# Mutating a minibinder against a polyketide cyclase

The target was a polyketide cyclase from Pseudomonadota, possibly a single domain of the protein. Its binding site lay across several β-strands and an adjoining short helix.

Target sequence: MPFAAHRVAVRAPVETLWALLVEKIRAPQRFVPGVESVETVRDLGPLAVERRMLAGGAVIHEQIVGDEATLSVFFKLIDDPRHSGFVLNVIYPGEVPELEFVMHWAPRAGTPEDATDWQAAIVKAVEQSKALAEAA

Starting sequence of the 87-residue minibinder: MERYVKIDGKKIPLTDVRIAYLMYKLSGDVEEAIEDFKEQLKDGADPAELDDLKLVLKLFKKGEYSELQKLLRTDEDIDLDKILKKQ

Backbone model:
């Protein structure tokens, strides 16, 4: 499974970007295309949930933790029949902040390699978050 | 360009340290975090790196240091051998 990553400059304050990443933890609808339903299966804290999301006909079940000290949000895939892995969101502070998503989803044994262009998907996801931040 | 964390003269990718740290934050346990890192990255995980990551996670656990967390906010090489200077 490909290790996909994309990093862009964002013309918005770090605080704006962080608020958007925090929103995505419980309300991914503005960030993930085709969300049909979202359930917080377990509430573990302000920045920590177990989430089940139905998007594009697929169930995505994740343990999610945000860490403001490191400006990071981590999405660990759990109980998925086809893949294991994670997505990482990182904000790099500075005069012009940067946003990076890193994805590593690997097929489980017996699962054929997916034809999905994960790099293109990560690029679109980063650019969507960038657009939301810059429009706010 | 990929940034690194240096410990005991060895360089670990900064991103790998951040991933391992966040896995530690999920579980609260260094050994569980390293096993999770190994499982999730198994085709790309270097066994020697796992030992180095464990050392770094023990520093996060021991220090409970905002300074170590702040270092992960930066996009800069981190030399823990210099920063933590052993006596």
């Amino acid at each position: 499974m490909p290790f996909a990553a994309h990093r862009v400059a964002v013309r918005a304050p770090v605080e704006t970007l962080w608020a958007l990443l925090v929103e995505k933890i419980r309300a991914p609808q503005r960030f993930v295309p085709g969300v049909e339903s979202v359930e917080t299966v377990r509430d573990l804290g302000p920045l920590a949930v177990e989430r089940r999301m139905l998007a594009g006909g697929a169930v995505i079940h994740e343990q999610i933790v945000g860490d403001e000290a490191t400006l990071s949000v981590f999405f660990k895939l759990i109980d998925d029949p086809r893949h294991s892995g994670f997505v990482l969101n990182v904000i790099y502070p500075g005069e012009v902040p940067e946003l990076e998503f890193v994805m590593h989803w690997a097929p489980r044994a017996g699962t054929p390699e997916d034809a999905t262009d994960w790099q293109a998907a990560i690029v679109k996801a980063v650019e969507q978050s960038k657009a939301l931040a810059e429009a706010a | 360009m990929e940034r690194y964390v240096k410990i005991d003269g060895k360089k670990i990718p900064l991103t790998d340290v951040r991933i391992a740290y966040l896995m530690y934050k999920l579980s609260g346990d260094v050994e569980e975090a390293i096993e999770d890192f190994k499982e999730q990255l198994k085709d790309g995980a270097d066994p020697a790196e796992l030992d180095d990551l464990k050392l770094v996670l023990k520093l996060f656990k021991k220090g409970e240091y905002s300074e170590l967390q702040k270092l992960l906010r930066t996009d800069e090489d981190i030399d823990l051998d210099k920063i933590l200077k052993k006596q």

The target's strands presented hydrophobic side chains, including V65, F74, F86 and L88, alongside the charged R7, D67 and K76. Its short helix comprised E68, A69 and T70. All structures and binding effects described here were computed, not measured in an experiment.

Each mutant was made from, and compared with, the reference: the best design up to that point. Its mutations were carried forward only if it became the new reference.

## Mutant 1: position 73

Changing R to K at position 73 gave a mutant predicted to bind more weakly. In the binder's fourth helix, R73 had hydrogen-bonded to the backbone of target E68 and A69. Lysine still touched target A69 and L71, and reached P93, but made neither bond. Positive charge alone was apparently no substitute for arginine's guanidinium group, which can donate hydrogen bonds to neighboring carbonyls.

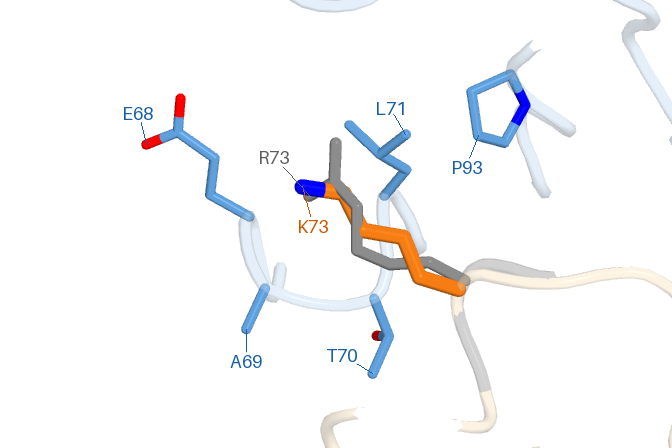
R to K at position 73, with the old side chain in gray, the new one in orange, and target E68, A69, T70, L71 and P93 in blue. Throughout, dashed lines are the polar contacts of just the one model drawn; only those that persist from model to model count as bonds in the text.

## Mutant 2: positions 21, 40 and 69

This mutant combined Y to R at position 21, Q to F at position 40 and Q to W at position 69, and was expected to be a weaker binder. In the binder's first helix, R21 replaced tyrosine's packing and hydrogen bond to target D67 with a salt bridge. In the second, F40 lay against target G85 and F86 but lost a backbone hydrogen bond to H104. Binder W69 only grazed the target's helix. No single mutation could be blamed.

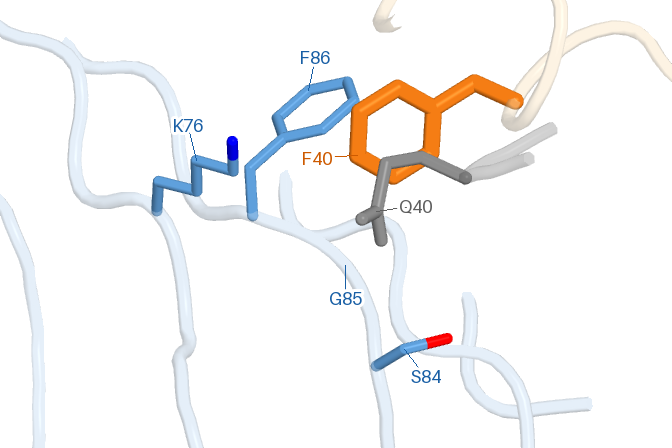
Q to F at position 40, beside target G85 and F86.

## Mutant 3: positions 22, 26 and 72

With L to S at position 22, L to Y at position 26 and L to V at position 72, the design was predicted to bind far more weakly. Binder S22 lost contact with target S72, and binder Y26 touched target Q63 in place of V65, while binder V72 stayed against target T70. The whole binder shifted, breaking the salt bridge from its D36 to target K76. Replacing both leucines around target F74 may have spoiled the hydrophobic fit.

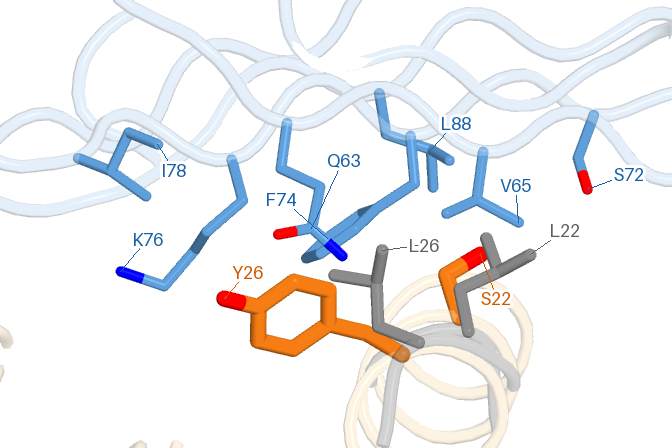
L to Y at position 26 and L to S at position 22, near target Q63, V65, S72 and F74.

## Mutant 4: positions 19, 40 and 75

Together, I to T at position 19, Q to T at position 40 and D to P at position 75 were expected to make a weaker binder. The smaller T19 no longer reached target F74, and binder T40 touched only target G85. Proline, in a binder loop, kept contact with target Y92 but could not form aspartate's salt bridge to target R7. Any of these losses could have contributed.

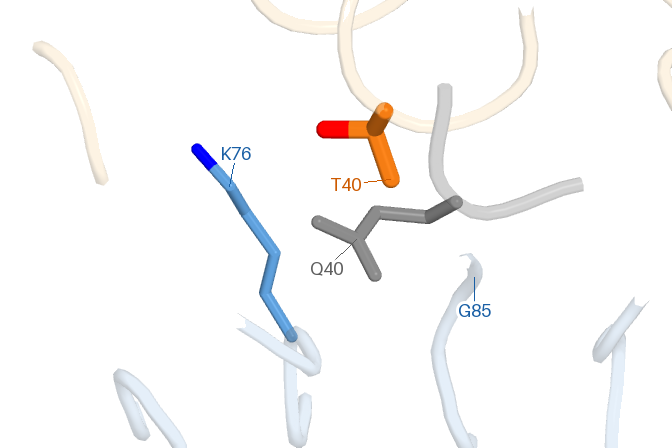
Q to T at position 40, near target K76 and G85, with the old binder overlaid on the new pose.

## Mutant 5: position 26

After mutation of L to E at position 26, the binder was predicted to bind more weakly. Glutamate retained this first-helix leucine's contacts with target V65, F74 and K76, and even added a salt bridge to K76. That pairing probably did not repay the cost of stripping water from a carboxylate beside nonpolar side chains.

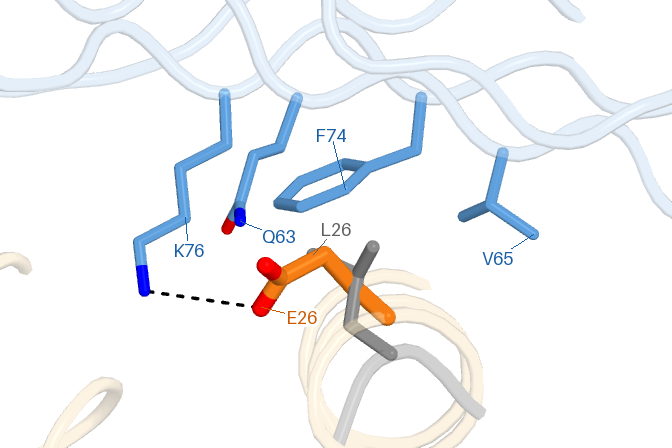
L to E at position 26, among target Q63, V65, F74 and K76.

## Mutant 6: position 22

The mutation L to I at position 22 was expected to yield a far weaker binder. Leucine had rested on target S72 and F74, whereas the mutant could not be placed reliably on the target, leaving no new contacts to interpret. Isoleucine branches at its β-carbon, and bulk so close to the helix backbone may have fitted poorly.

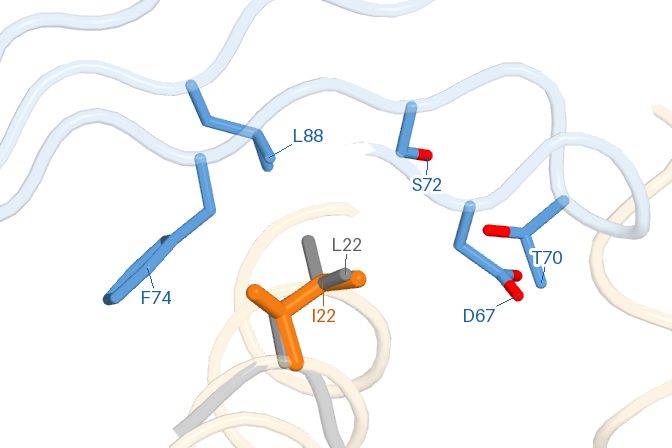
L to I at position 22, with target S72, F74 and L88.

## Mutant 7: position 18

A mutant carrying R to F at position 18 was predicted to bind much more weakly. From the binder's first helix, arginine had lain across target L88 and V90; phenylalanine touched only V90. Farther away, binder D75 lost its salt bridge to target R7. A rigid ring seemed unable to follow this surface as the long, flexible arginine had.

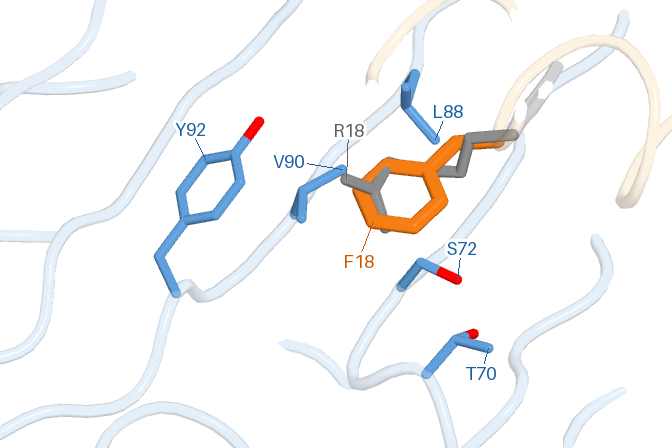
R to F at position 18, beside target L88, V90 and Y92.

## Mutant 8: positions 22, 69 and 73

A far weaker binder was expected from L to E at position 22, Q to E at position 69 and R to Q at position 73. Binder E22 hydrogen-bonded to target S72 but brought a negative charge near target D67. Binder E69 lost its contact with target A69, and binder Q73 kept only the hydrogen bond to that alanine's backbone. Repulsion and a looser hold on the short helix were both plausible causes.

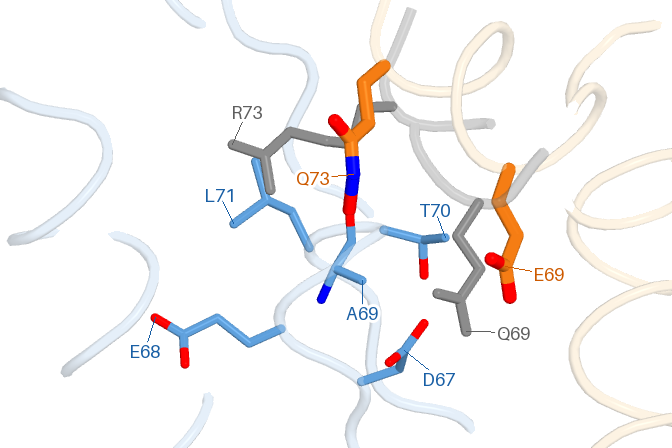
R to Q at position 73 and Q to E at position 69, near target E68, A69 and T70.

## Mutant 9: positions 11, 40 and 41

Combining K to R at position 11, Q to T at position 40 and L to M at position 41 left predicted binding essentially unchanged. Binder position 11, in a strand, lay off the interface. This time, binder T40 preserved the packing on target F86 and the hydrogen bond to H104, a backbone interaction that needs no particular side chain. Binder M41 stayed on target H104 and exchanged F86 for F3. The starting design remained the reference.

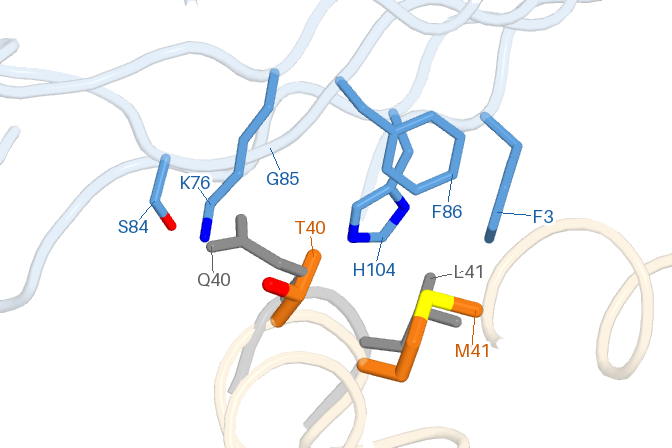
Q to T at position 40 and L to M at position 41, with target F3, F86 and H104.

## Mutant 10: position 21

Mutating Y to N at position 21 produced a design predicted to bind far more weakly. Tyrosine had covered target D67 and T70 and hydrogen-bonded to D67. Asparagine made no lasting contact, and the binder moved, drawing its L26 away from target F74. Although asparagine can form hydrogen bonds, it was probably too short here.

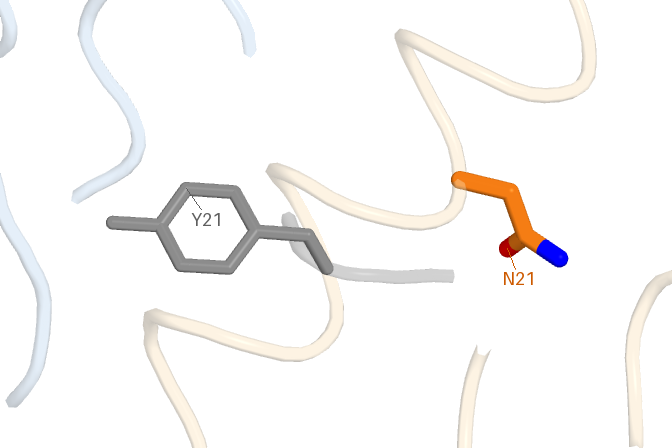
Y to N at position 21, with the old binder overlaid on the new pose and no target residue near enough to draw.

## Mutant 11: position 73

With R to V at position 73, the design was expected to be a weaker binder. Valine touched target T70 and P93, but its side chain could not hydrogen-bond to the backbone of target E68 or A69. As with lysine, losing those bonds was the likely cost.

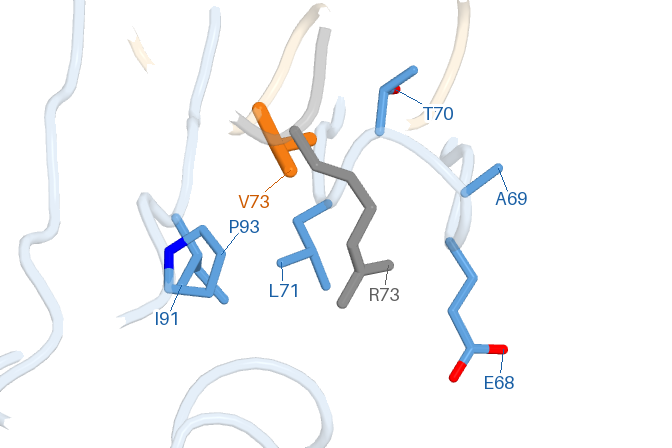
R to V at position 73, near target E68, A69, T70 and P93.

## Mutant 12: position 18

The mutant with R to T at position 18 was predicted to bind much more weakly. Threonine fell short of target L88 and V90 and merely brushed T70 and S72. As with phenylalanine, the salt bridge between binder D75 and target R7 disappeared, suggesting that R18 helped seat other parts of the binder.

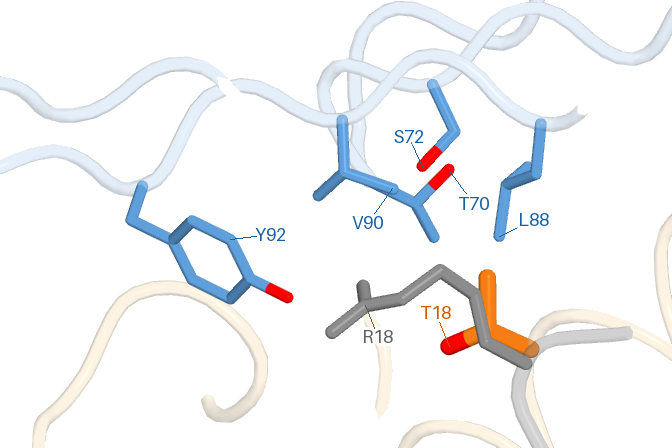
R to T at position 18, with target T70, S72, L88 and V90.

## Mutant 13: position 26

Changing L to D at position 26 was expected to give a far weaker binder. Aspartate formed a hydrogen bond to target Q63 and a salt bridge to K76, but lost leucine's packing on V65. It presumably paid a desolvation cost like glutamate's while covering less of the hydrophobic patch.

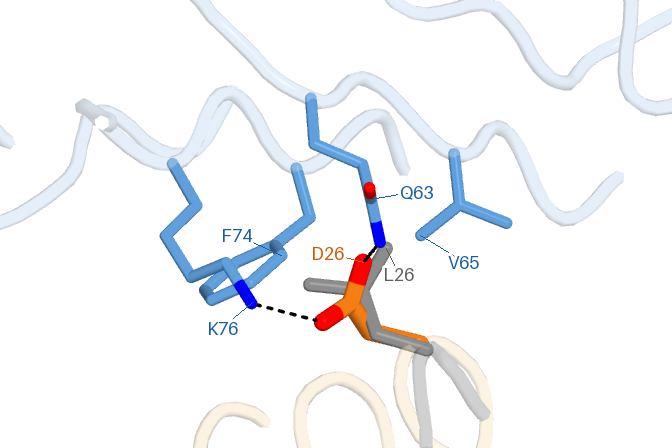
L to D at position 26, among target Q63, V65, F74 and K76.

## Mutant 14: positions 26, 40 and 75

Bearing L to Y at position 26, Q to L at position 40 and D to I at position 75, this mutant was predicted to bind far more weakly. Binder Y26 hydrogen-bonded to target Q63 but left F74 and K76. Binder L40 lacked the backbone bond to target H104, and binder I75 could not pair with target R7. These effects could not be separated.

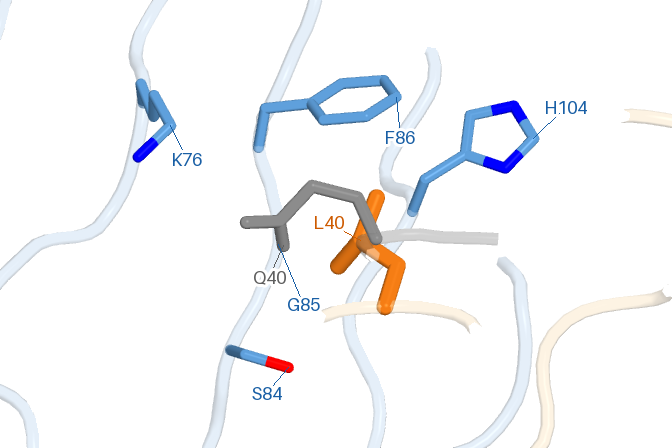
Q to L at position 40, beside target G85, F86 and H104.

## Mutant 15: positions 15, 41 and 44

With T to K at position 15, L to M at position 41 and G to K at position 44, the design was predicted to bind more tightly. Binder position 15 made no persistent contact before or after, and M41 kept leucine's contacts with target F86 and H104. In a binder loop, K44 reached target F3 and H104, which glycine had not touched. This added packing may have helped, although K44 was never tested alone. All three mutations passed into the new reference.

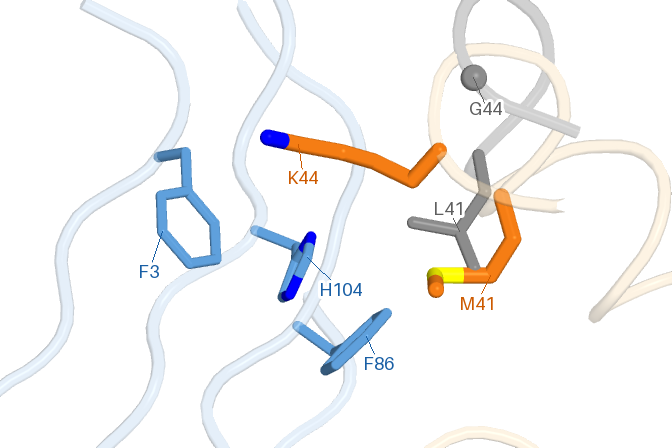
L to M at position 41 and G to K at position 44, with target F3, F86 and H104.

## Mutant 16: position 22

Adding L to M at position 22 was expected to make a stronger binder. In the reference, leucine had touched target S72, F74 and L88. Methionine gave up L88 but extended to target V65, D67 and V73, while binder Y21 lost its hydrogen bond to D67. A flexible, unbranched, nonpolar chain apparently suited this surface better than the branched or polar alternatives. This mutant became the reference.

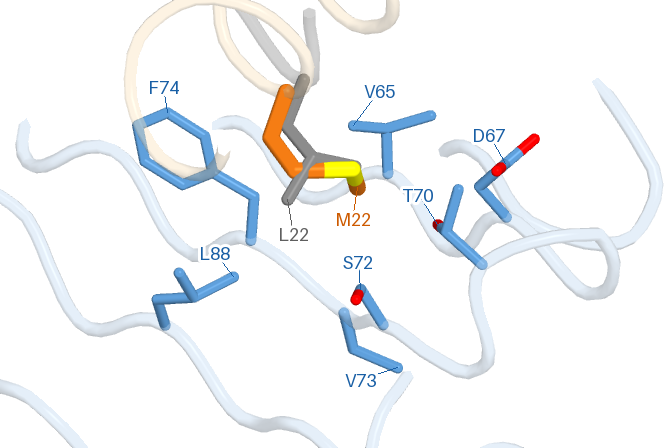
L to M at position 22, among target V65, D67, S72, V73 and F74.

## Mutant 17: positions 26, 41 and 73

The combination of L to A at position 26, M to L at position 41 and R to M at position 73 was predicted to bind far more weakly. Binder A26 still touched target F74 but no longer V65 or K76, and binder M73 made no hydrogen bonds to target E68 or A69. Binder L41 packed against target F86 and H104, so the other two mutations seemed the likelier causes. None was retained.

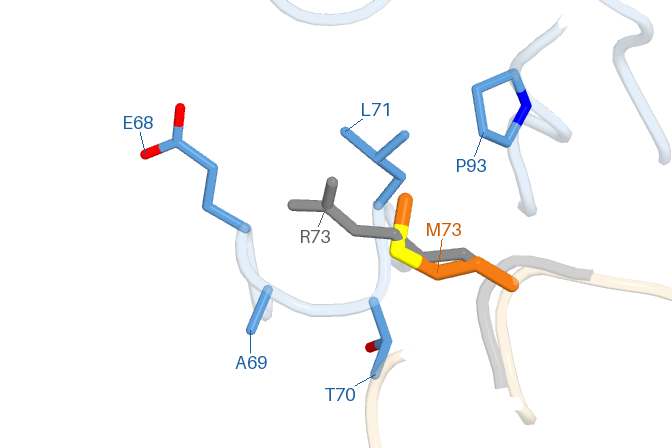
R to M at position 73, near target E68, A69, T70, L71 and P93.

## The final design

Mutant 16 was the best overall. Its interface was modelled with confidence, and it was predicted to bind far more tightly than the starting design. It carried T to K at position 15, L to M at position 22, L to M at position 41 and G to K at position 44. The contacts of binder K44 did not persist in this complex, leaving its role uncertain.

Final sequence: MERYVKIDGKKIPLKDVRIAYMMYKLSGDVEEAIEDFKEQMKDKADPAELDDLKLVLKLFKKGEYSELQKLLRTDEDIDLDKILKKQ

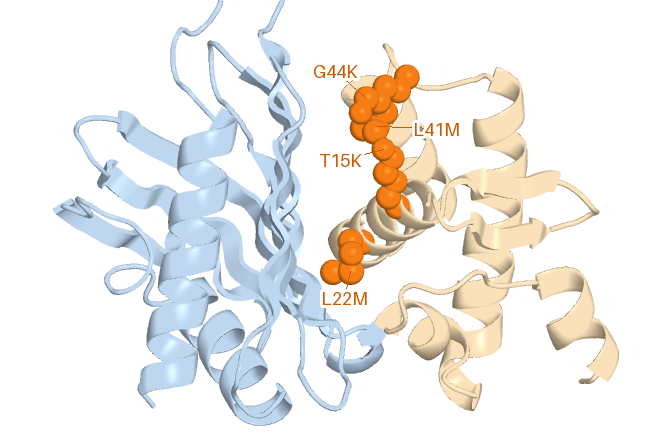
The final complex, with the target in pale blue, the binder in pale orange and the mutated side chains as orange spheres.

## What the target wanted from a binder

The predictions favored a first helix that laid nonpolar side chains over target V65, F74 and F86, especially methionine at binder position 22 and leucine at 26, alongside I19 and M23. That helix also did best with a long arginine at 18 and a large tyrosine at 21. At binder position 73, arginine was preferred, probably for its hydrogen bonds to the backbone of the target's short helix. Salt bridges joined binder K25, D36 and D75 to target D67, K76 and R7, respectively, though none was tested in isolation. Binder positions 40 and 41 tolerated some change.

The binder mutations to avoid, by these predictions, were acidic residues at 26 despite their salt bridge, isoleucine and probably polar residues at 22, a short side chain at 21, and replacement of the arginine at 18 or 73.